The starting design was a nanobody modelled against an EthD family reductase from Haliea sp. SAOS-164, with all three CDR loops resting on a largely helical patch. Every structure and binding effect described here was computed, not measured.

Target: MKMLAFFRRRADLSPEEFRHYYEAHHAPLALQLFPYLKGYRRNYVRRDQTHRRASGEAFASALDYDVITEITFASPRDYARMQADMADPAIRDRVVADEQCFMDRDATVVLLVEEEPAFPDTTAG

Starting nanobody, numbered sequentially along the chain: QVQLVESGGGLVQAGGSLRLSCAASGSFILDLRRGWYRQAPGKERELVAAISARGSTKYADSVKGRFTISRDNAKNTVYLQMNSLKPEDTAVYYCNFRGYVEIGGRLRLQDYWGKGTPVTVSS

In silico complex, binder last:
Amino acid sequence: MKMLAFFRRRADLSPEEFRHYYEAHHAPLALQLFPYLKGYRRNYVRRDQTHRRASGEAFASALDYDVITEITFASPRDYARMQADMADPAIRDRVVADEQCFMDRDATVVLLVEEEPAFPDTTAG
Amino acid sequence: QVQLVESGGGLVQAGGSLRLSCAASGSFILDLRRGWYRQAPGKERELVAAISARGSTKYADSVKGRFTISRDNAKNTVYLQMNSLKPEDTAVYYCNFRGYVEIGGRLRLQDYWGKGTPVTVSS
Repeated sequence: MKMLAFFRRRADLSPEEFRHYYEAHHAPLALQLFPYLKGYRRNYVRRDQTHRRASGEAFASALDYDVITEITFASPRDYARMQADMADPAIRDRVVADEQCFMDRDATVVLLVEEEPAFPDTTAG
Repeated sequence: QVQLVESGGGLVQAGGSLRLSCAASGSFILDLRRGWYRQAPGKERELVAAISARGSTKYADSVKGRFTISRDNAKNTVYLQMNSLKPEDTAVYYCNFRGYVEIGGRLRLQDYWGKGTPVTVSS
């Protein structure tokens, strides 16, 4: 099972400042609180490239999101465990307070996704 | 509280060099950025140079190639090497440290500013 979390930086942070806080403080905290996660990947949107629509039209540099975080669970049980932990005020309040330090929480979107298997590796060829 | 102490300003002839230093007393939980700003009389304060915690630098176009920002994490210090100085570089120069400190049990993003050090470049 996989969730995709879309985060926007606080308006008073640069993309570099946002990334530094996420990697140096928030990501370690998340792994401490949720040690059962199978995967936790942060994908930062590149700011040195022009993003485009399929039509070729340039996409505005003020993209809605700065990072797309992949959260992977080993089982539906571990997903349910994270939902239960986020309902616990002792855990939720620490996560929320830390998110408020660097992200625009009102812009946050979290999607539970269905991931298709990778095509088989053809390394024998 | 973080306090900043600036040094190295003064009077210099055009074409000369100065090195500004700024040391912070106290510590950040997370250090984000150190920088130098300047303000000439009748003008707004402007960014001169900034350096991130990872060492990435940014310069105002008017100083690029002439000024170099650097940092010393062990001394909690930021430097501005100013070469090929021009009369238009005359201003009060302010150092800035930006980062998170703990206030009342919470991490707070703070910008600390030095008192300013005057730089005068004579023709």

In CDR1, Leu30 lay against the target's His20 and Tyr21, and Leu32 against its Glu17. In CDR2, Ser52 hydrogen-bonded to target Glu16, Ala53 met target His20, and Arg54 sat near the like-charged target Arg19. In CDR3, Arg98 formed a salt bridge with target Glu17, Tyr100 covered target Tyr21 and Cys101, and Leu107 and Leu109 touched target His25 and Leu13, respectively.

## Design 1: L30F

The L30F variant was predicted to bind less tightly than the parent sequence. The phenylalanine kept leucine's contacts with target His20 and Tyr21 and added Ala24 and His25, but binder Ser52 lost its hydrogen bond. The larger ring may have shifted the nanobody, so more contact did not mean a better fit.

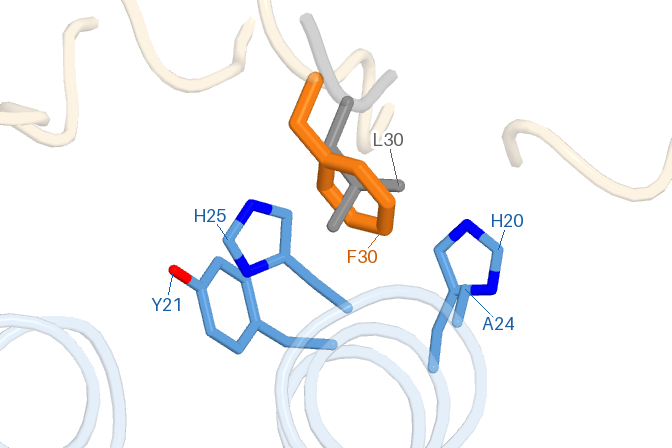
L30F beside target His20, Tyr21, Ala24 and His25, with the old side chain gray, the new one orange and target residues blue. In every panel, a dashed line is a polar contact in that particular model; the text counts only contacts that most of the models share.

## Design 2: L32R+R98K+L109F

The binding prediction for L32R+R98K+L109F was a large loss. No reliable pose emerged, so the new contacts were unknown. Binder Arg98 had held both target Glu17 and the backbone of target Asp12, a double role that lysine may fill poorly, though any of the substitutions could have been responsible.

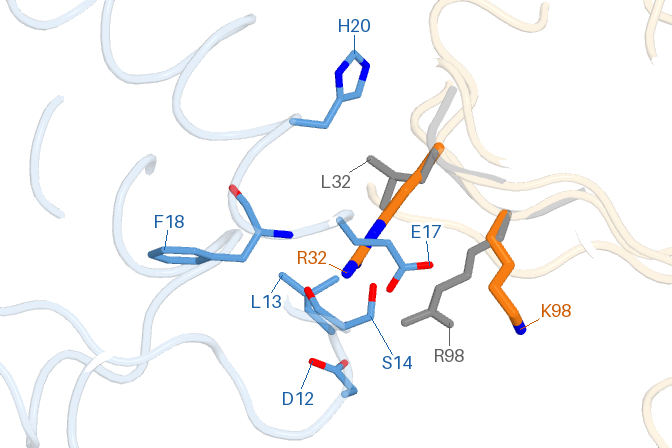
L32R+R98K laid onto the parent's pose, near target Asp12, Leu13, Glu17 and His20.

## Design 3: R106P+L107P

The R106P+L107P variant brought neither gain nor loss in predicted binding and was not kept. In CDR3, position 106 traded a glancing contact with target Gln100 for one with Cys101, while position 107 moved from target His25 to Cys101. The new packing may have offset the old.

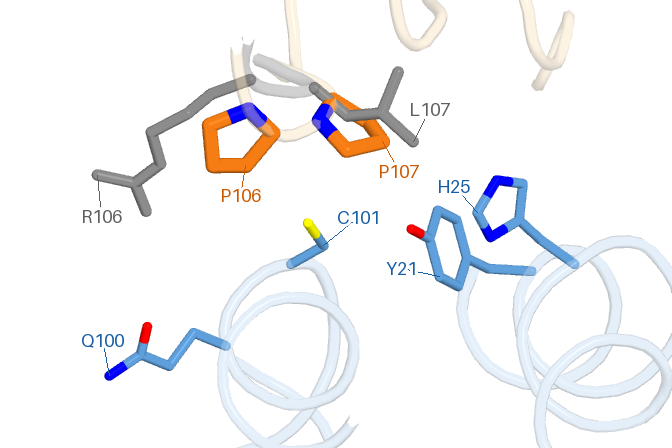
R106P+L107P with target Tyr21, His25, Gln100 and Cys101.

## Design 4: S52G

Essentially no effect on affinity was expected from S52G, and the parent sequence stayed. Glycine lacks the hydroxyl that had bonded to target Glu16, but binder Ser56 took up a hydrogen bond there, probably compensating.

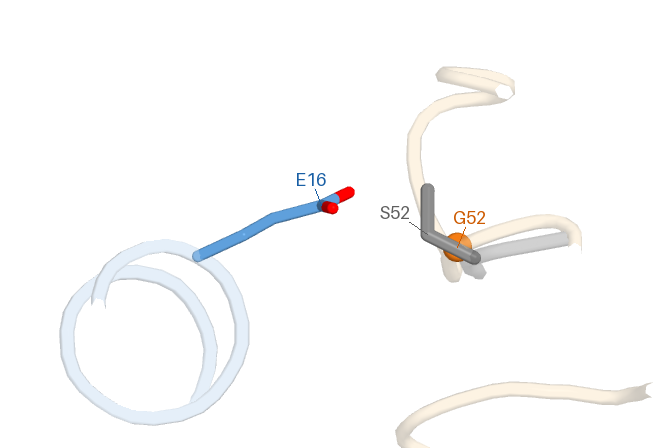
S52G next to target Glu16.

## Design 5: L30V+L32I

Carrying L30V+L32I, the binder was predicted to attach less firmly. Val30 kept target Tyr21 and exchanged His20 for His25, while Ile32 lay against target Glu17 as leucine had. Both new side chains branch close to the backbone, which could strain CDR1, but the contacts did not explain the loss.

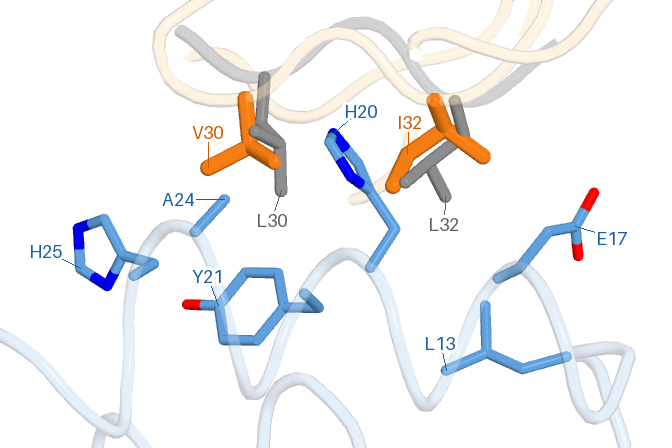
L30V+L32I with target Glu17, His20, Tyr21 and His25.

## Design 6: I29Q+S52N

The modelled complex with I29Q+S52N was tighter than the parent's, and this design became the parent sequence. Asn52 preserved serine's hydrogen bond to target Glu16 and also packed against that residue, plausibly because its amide reaches farther. Position 29 in CDR1 had no lasting target contact before or after, although its contribution could not be excluded.

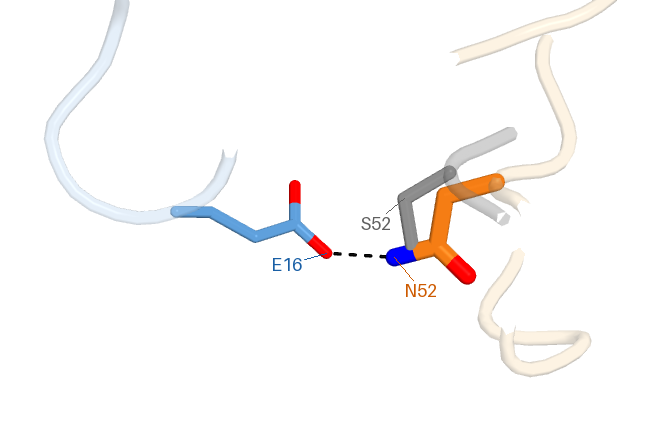
S52N next to target Glu16.

## Design 7: L32F+A53L+L109E

The computed result for L32F+A53L+L109E was a large loss of binding, with no dependable pose. In the parent sequence, Leu32 fitted against target Glu17 and His20, and Ala53 skimmed that histidine, so larger residues may have crowded the site. Binder Glu109 also put a negative charge where leucine had grazed target Arg10, Asp12 and Leu13.

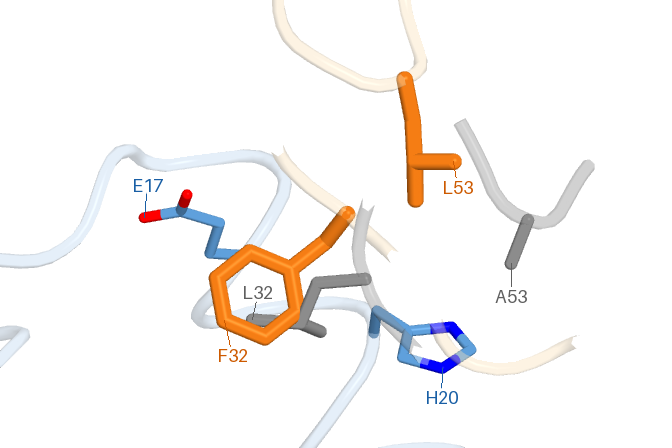
L32F+A53L with target Glu17 and His20.

## Design 8: L30N+N52M

The L30N+N52M variant was dropped, as its predicted binding was far worse. Asn30 left leucine's place against target His20 and Tyr21 to hydrogen-bond with His25. Met52 touched target Glu16 and Glu17 but lost asparagine's hydrogen bond, and binder Leu107 came away from target Tyr21 and His25. Giving up nonpolar packing on these rings was a likely cost.

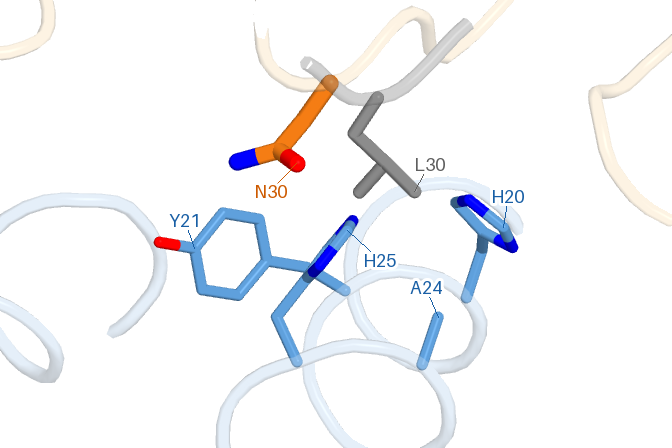
L30N with target His20, Tyr21, Ala24 and His25.

## Design 9: L30F+L32G+L109F

The expected effect of L30F+L32G+L109F on affinity was strongly detrimental, and the binder could not be placed with confidence. Gly32 removed the side chain that had met target Glu17 and His20, and may have loosened CDR1. Binder Phe30 had already fared poorly alone, while Phe109 added bulk where contact had been light.

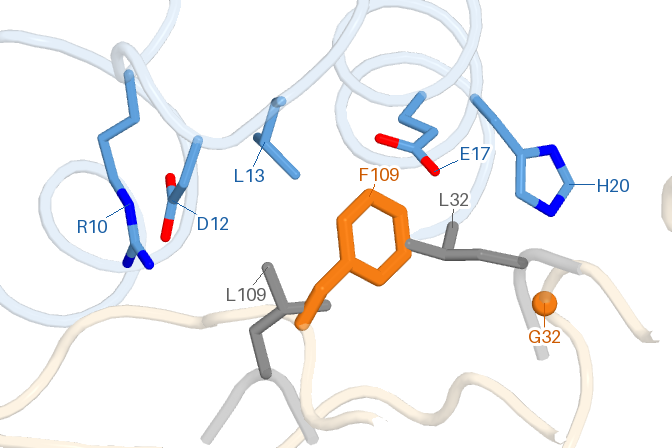
L32G+L109F laid onto the parent's pose, near target Arg10, Asp12, Leu13, Glu17 and His20.

## Design 10: L30V+D31E+R108Q

With L30V+D31E+R108Q, the binder was predicted to attach more firmly, and all three substitutions were carried forward. Val30 again exchanged target His20 for His25 while keeping Tyr21. Glu31 made a backbone hydrogen bond to target His20, which aspartate had only brushed, and CDR3 position 108 still made no steady contact.

Nearby, binder Leu32 lost target His20, but binder Arg33 gained a salt bridge with target Glu17. Since L30V had also appeared in a losing design, its value may depend on its neighbours, or the gain may have come from the other substitutions.

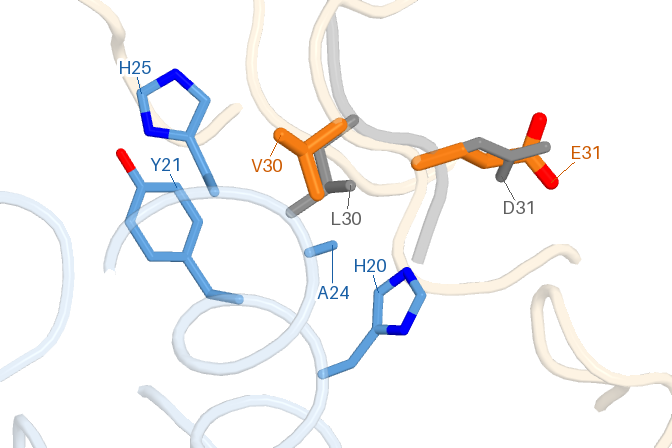
L30V+D31E with target His20, Tyr21, Ala24 and His25.

## Design 11: L32P+N52T

The L32P+N52T variant was computed to bind far less tightly than the parent sequence, and its pose was uncertain. Binder Leu32 and Asn52 had engaged target Glu17 and Glu16, respectively. Proline restricts the backbone and may have distorted CDR1, while threonine may have lacked asparagine's reach.

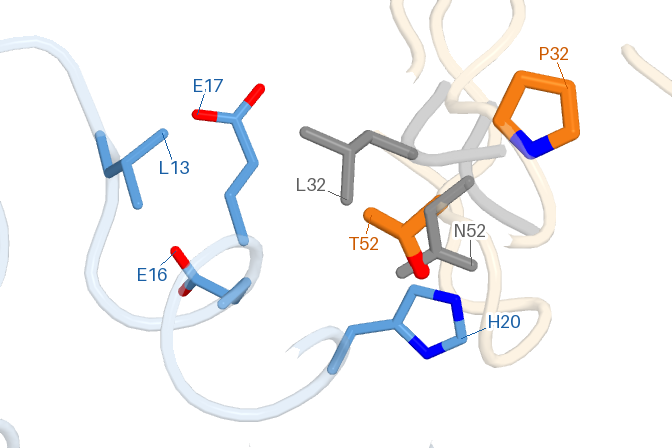
L32P+N52T with target Leu13, Glu16, Glu17 and His20.

## Design 12: R54D

The binding prediction for R54D was a gain, making this the new parent sequence. Neither residue at this CDR2 position held a steady target contact, and binder Asn52 lost its hydrogen bond to target Glu16, so contacts did not explain the result. Longer-range electrostatics might, since binder Arg54 had started out near the positive target Arg19.

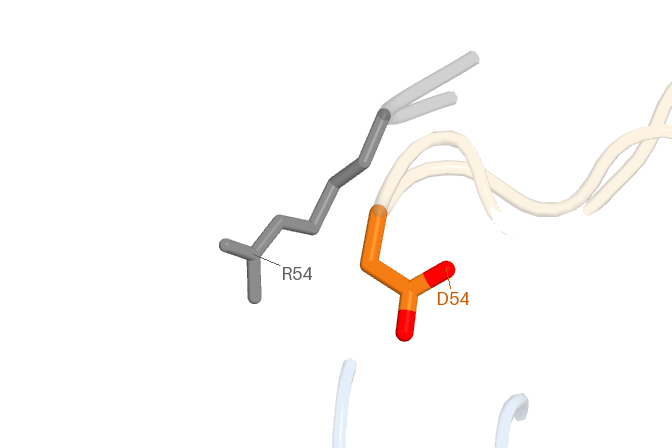
R54D, with no target residue close enough to be drawn.

## Design 13: V30N

The V30N variant was discarded, with far weaker predicted binding. Asn30 retained valine's contacts with target Tyr21 and His25 and added a hydrogen bond to the latter, yet binder Leu107 slipped from both rings onto target Cys101. This single substitution suggested that one hydrogen bond did not repay the cost of placing a polar amide in that cluster.

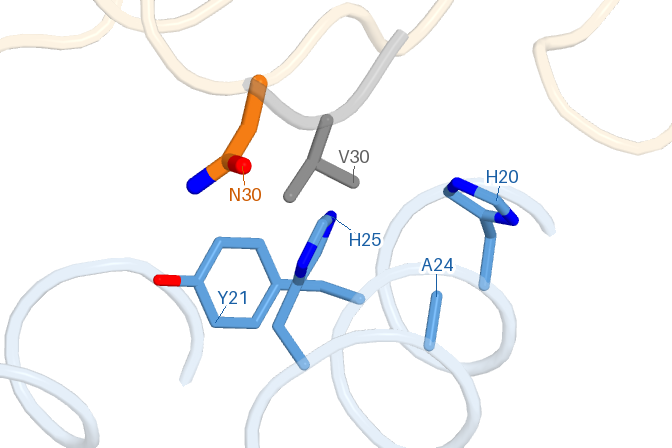
V30N with target His20, Tyr21, Ala24 and His25.

## Design 14: E31M+L32M+R98Y

The computed effect of E31M+L32M+R98Y on affinity was severely detrimental, leaving no trustworthy pose. The replaced binder residues had engaged target His20, Glu17 and Asp12. Tyrosine cannot reproduce arginine's salt bridge, a plausible cause that could not be separated from the two CDR1 substitutions.

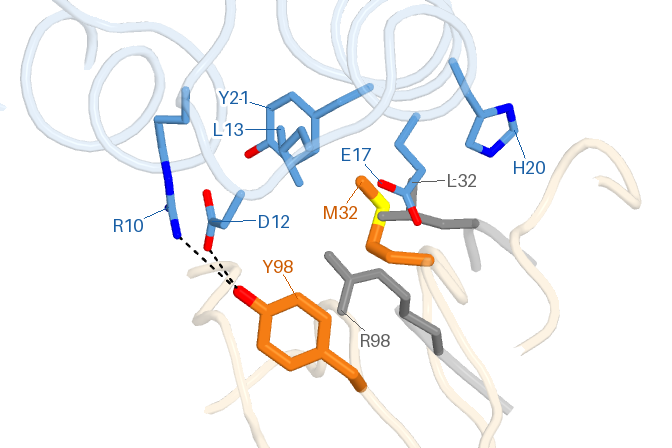
L32M+R98Y with target Asp12, Leu13, Glu17 and His20.

## Design 15: V30R+E31D

Carrying V30R+E31D, the binder was expected to hold less firmly. Arg30 kept valine's packing and added a hydrogen bond to target Tyr21 and a salt bridge to target Asp98. However, binder Asp31 lost the backbone bond to target His20, and binder Leu107 left target Tyr21 and His25 for Cys101. These losses apparently outweighed the new polar contacts.

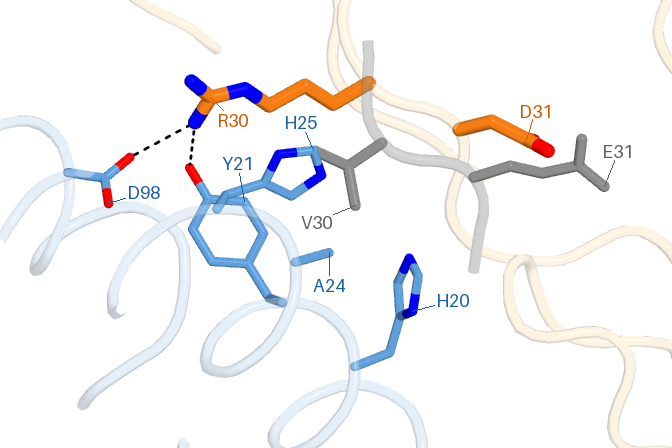
V30R+E31D with target His20, Tyr21, His25 and Asp98.

## Design 16: Q29V+R33G

The modelled complex with Q29V+R33G was weaker than that of the parent sequence. In CDR1, Val29 gained only a faint touch on target His25, whereas Gly33 gave up the salt bridge to target Glu17. That missing charge pair probably mattered, although binder Leu107 also lost target Tyr21.

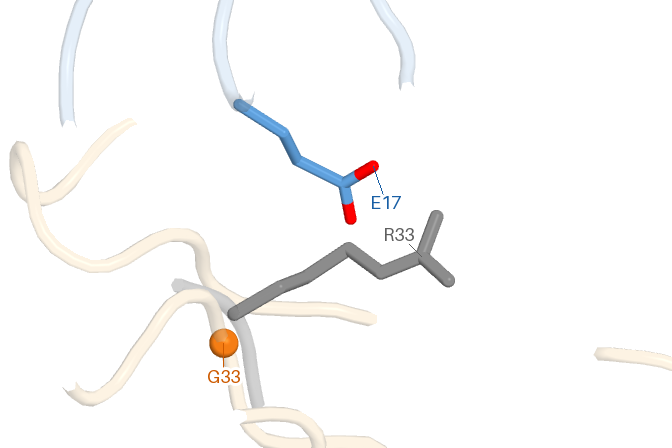
R33G next to target Glu17.

## The resulting nanobody

Design 12 was the best overall. It combined I29Q+L30V+D31E+S52N+R54D+R108Q and was predicted to bind far better than the starting design, with a confidently modelled interface.

Final sequence: QVQLVESGGGLVQAGGSLRLSCAASGSFQVELRRGWYRQAPGKERELVAAINADGSTKYADSVKGRFTISRDNAKNTVYLQMNSLKPEDTAVYYCNFRGYVEIGGRLQLQDYWGKGTPVTVSS

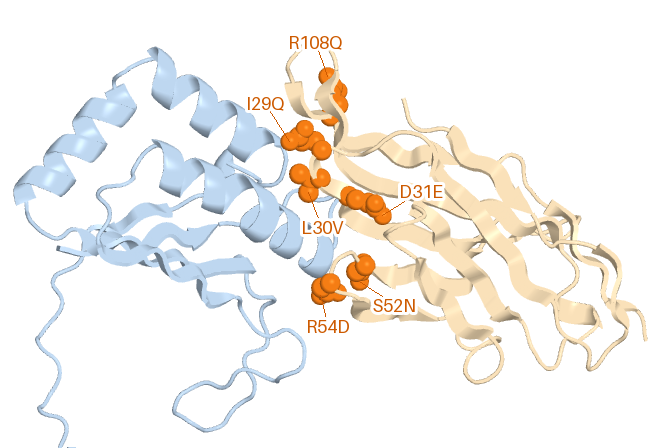
The whole final complex, with the target pale blue, the binder pale orange and side chains that differ from the start as orange spheres.

## What this target wants

The predictions favored modest nonpolar side chains against target Tyr21 and His25, supplied by binder Val30 and Leu107, although a proline pair at 106 and 107 was tolerated early on. Binder Tyr100, never varied, added aromatic packing. Around target Glu17, they favored leucine at binder position 32 and arginines at 33 and 98. They also favored binder Glu31 beside target His20, a small residue such as Asn52 beside target Glu16, and aspartate over arginine at binder position 54.

The clearest things to avoid were asparagine and phenylalanine at binder position 30, even though they added contacts. Every design that replaced binder Leu32, Arg33, Arg98 or Leu109 also lost predicted affinity, but none of those substitutions was tested alone.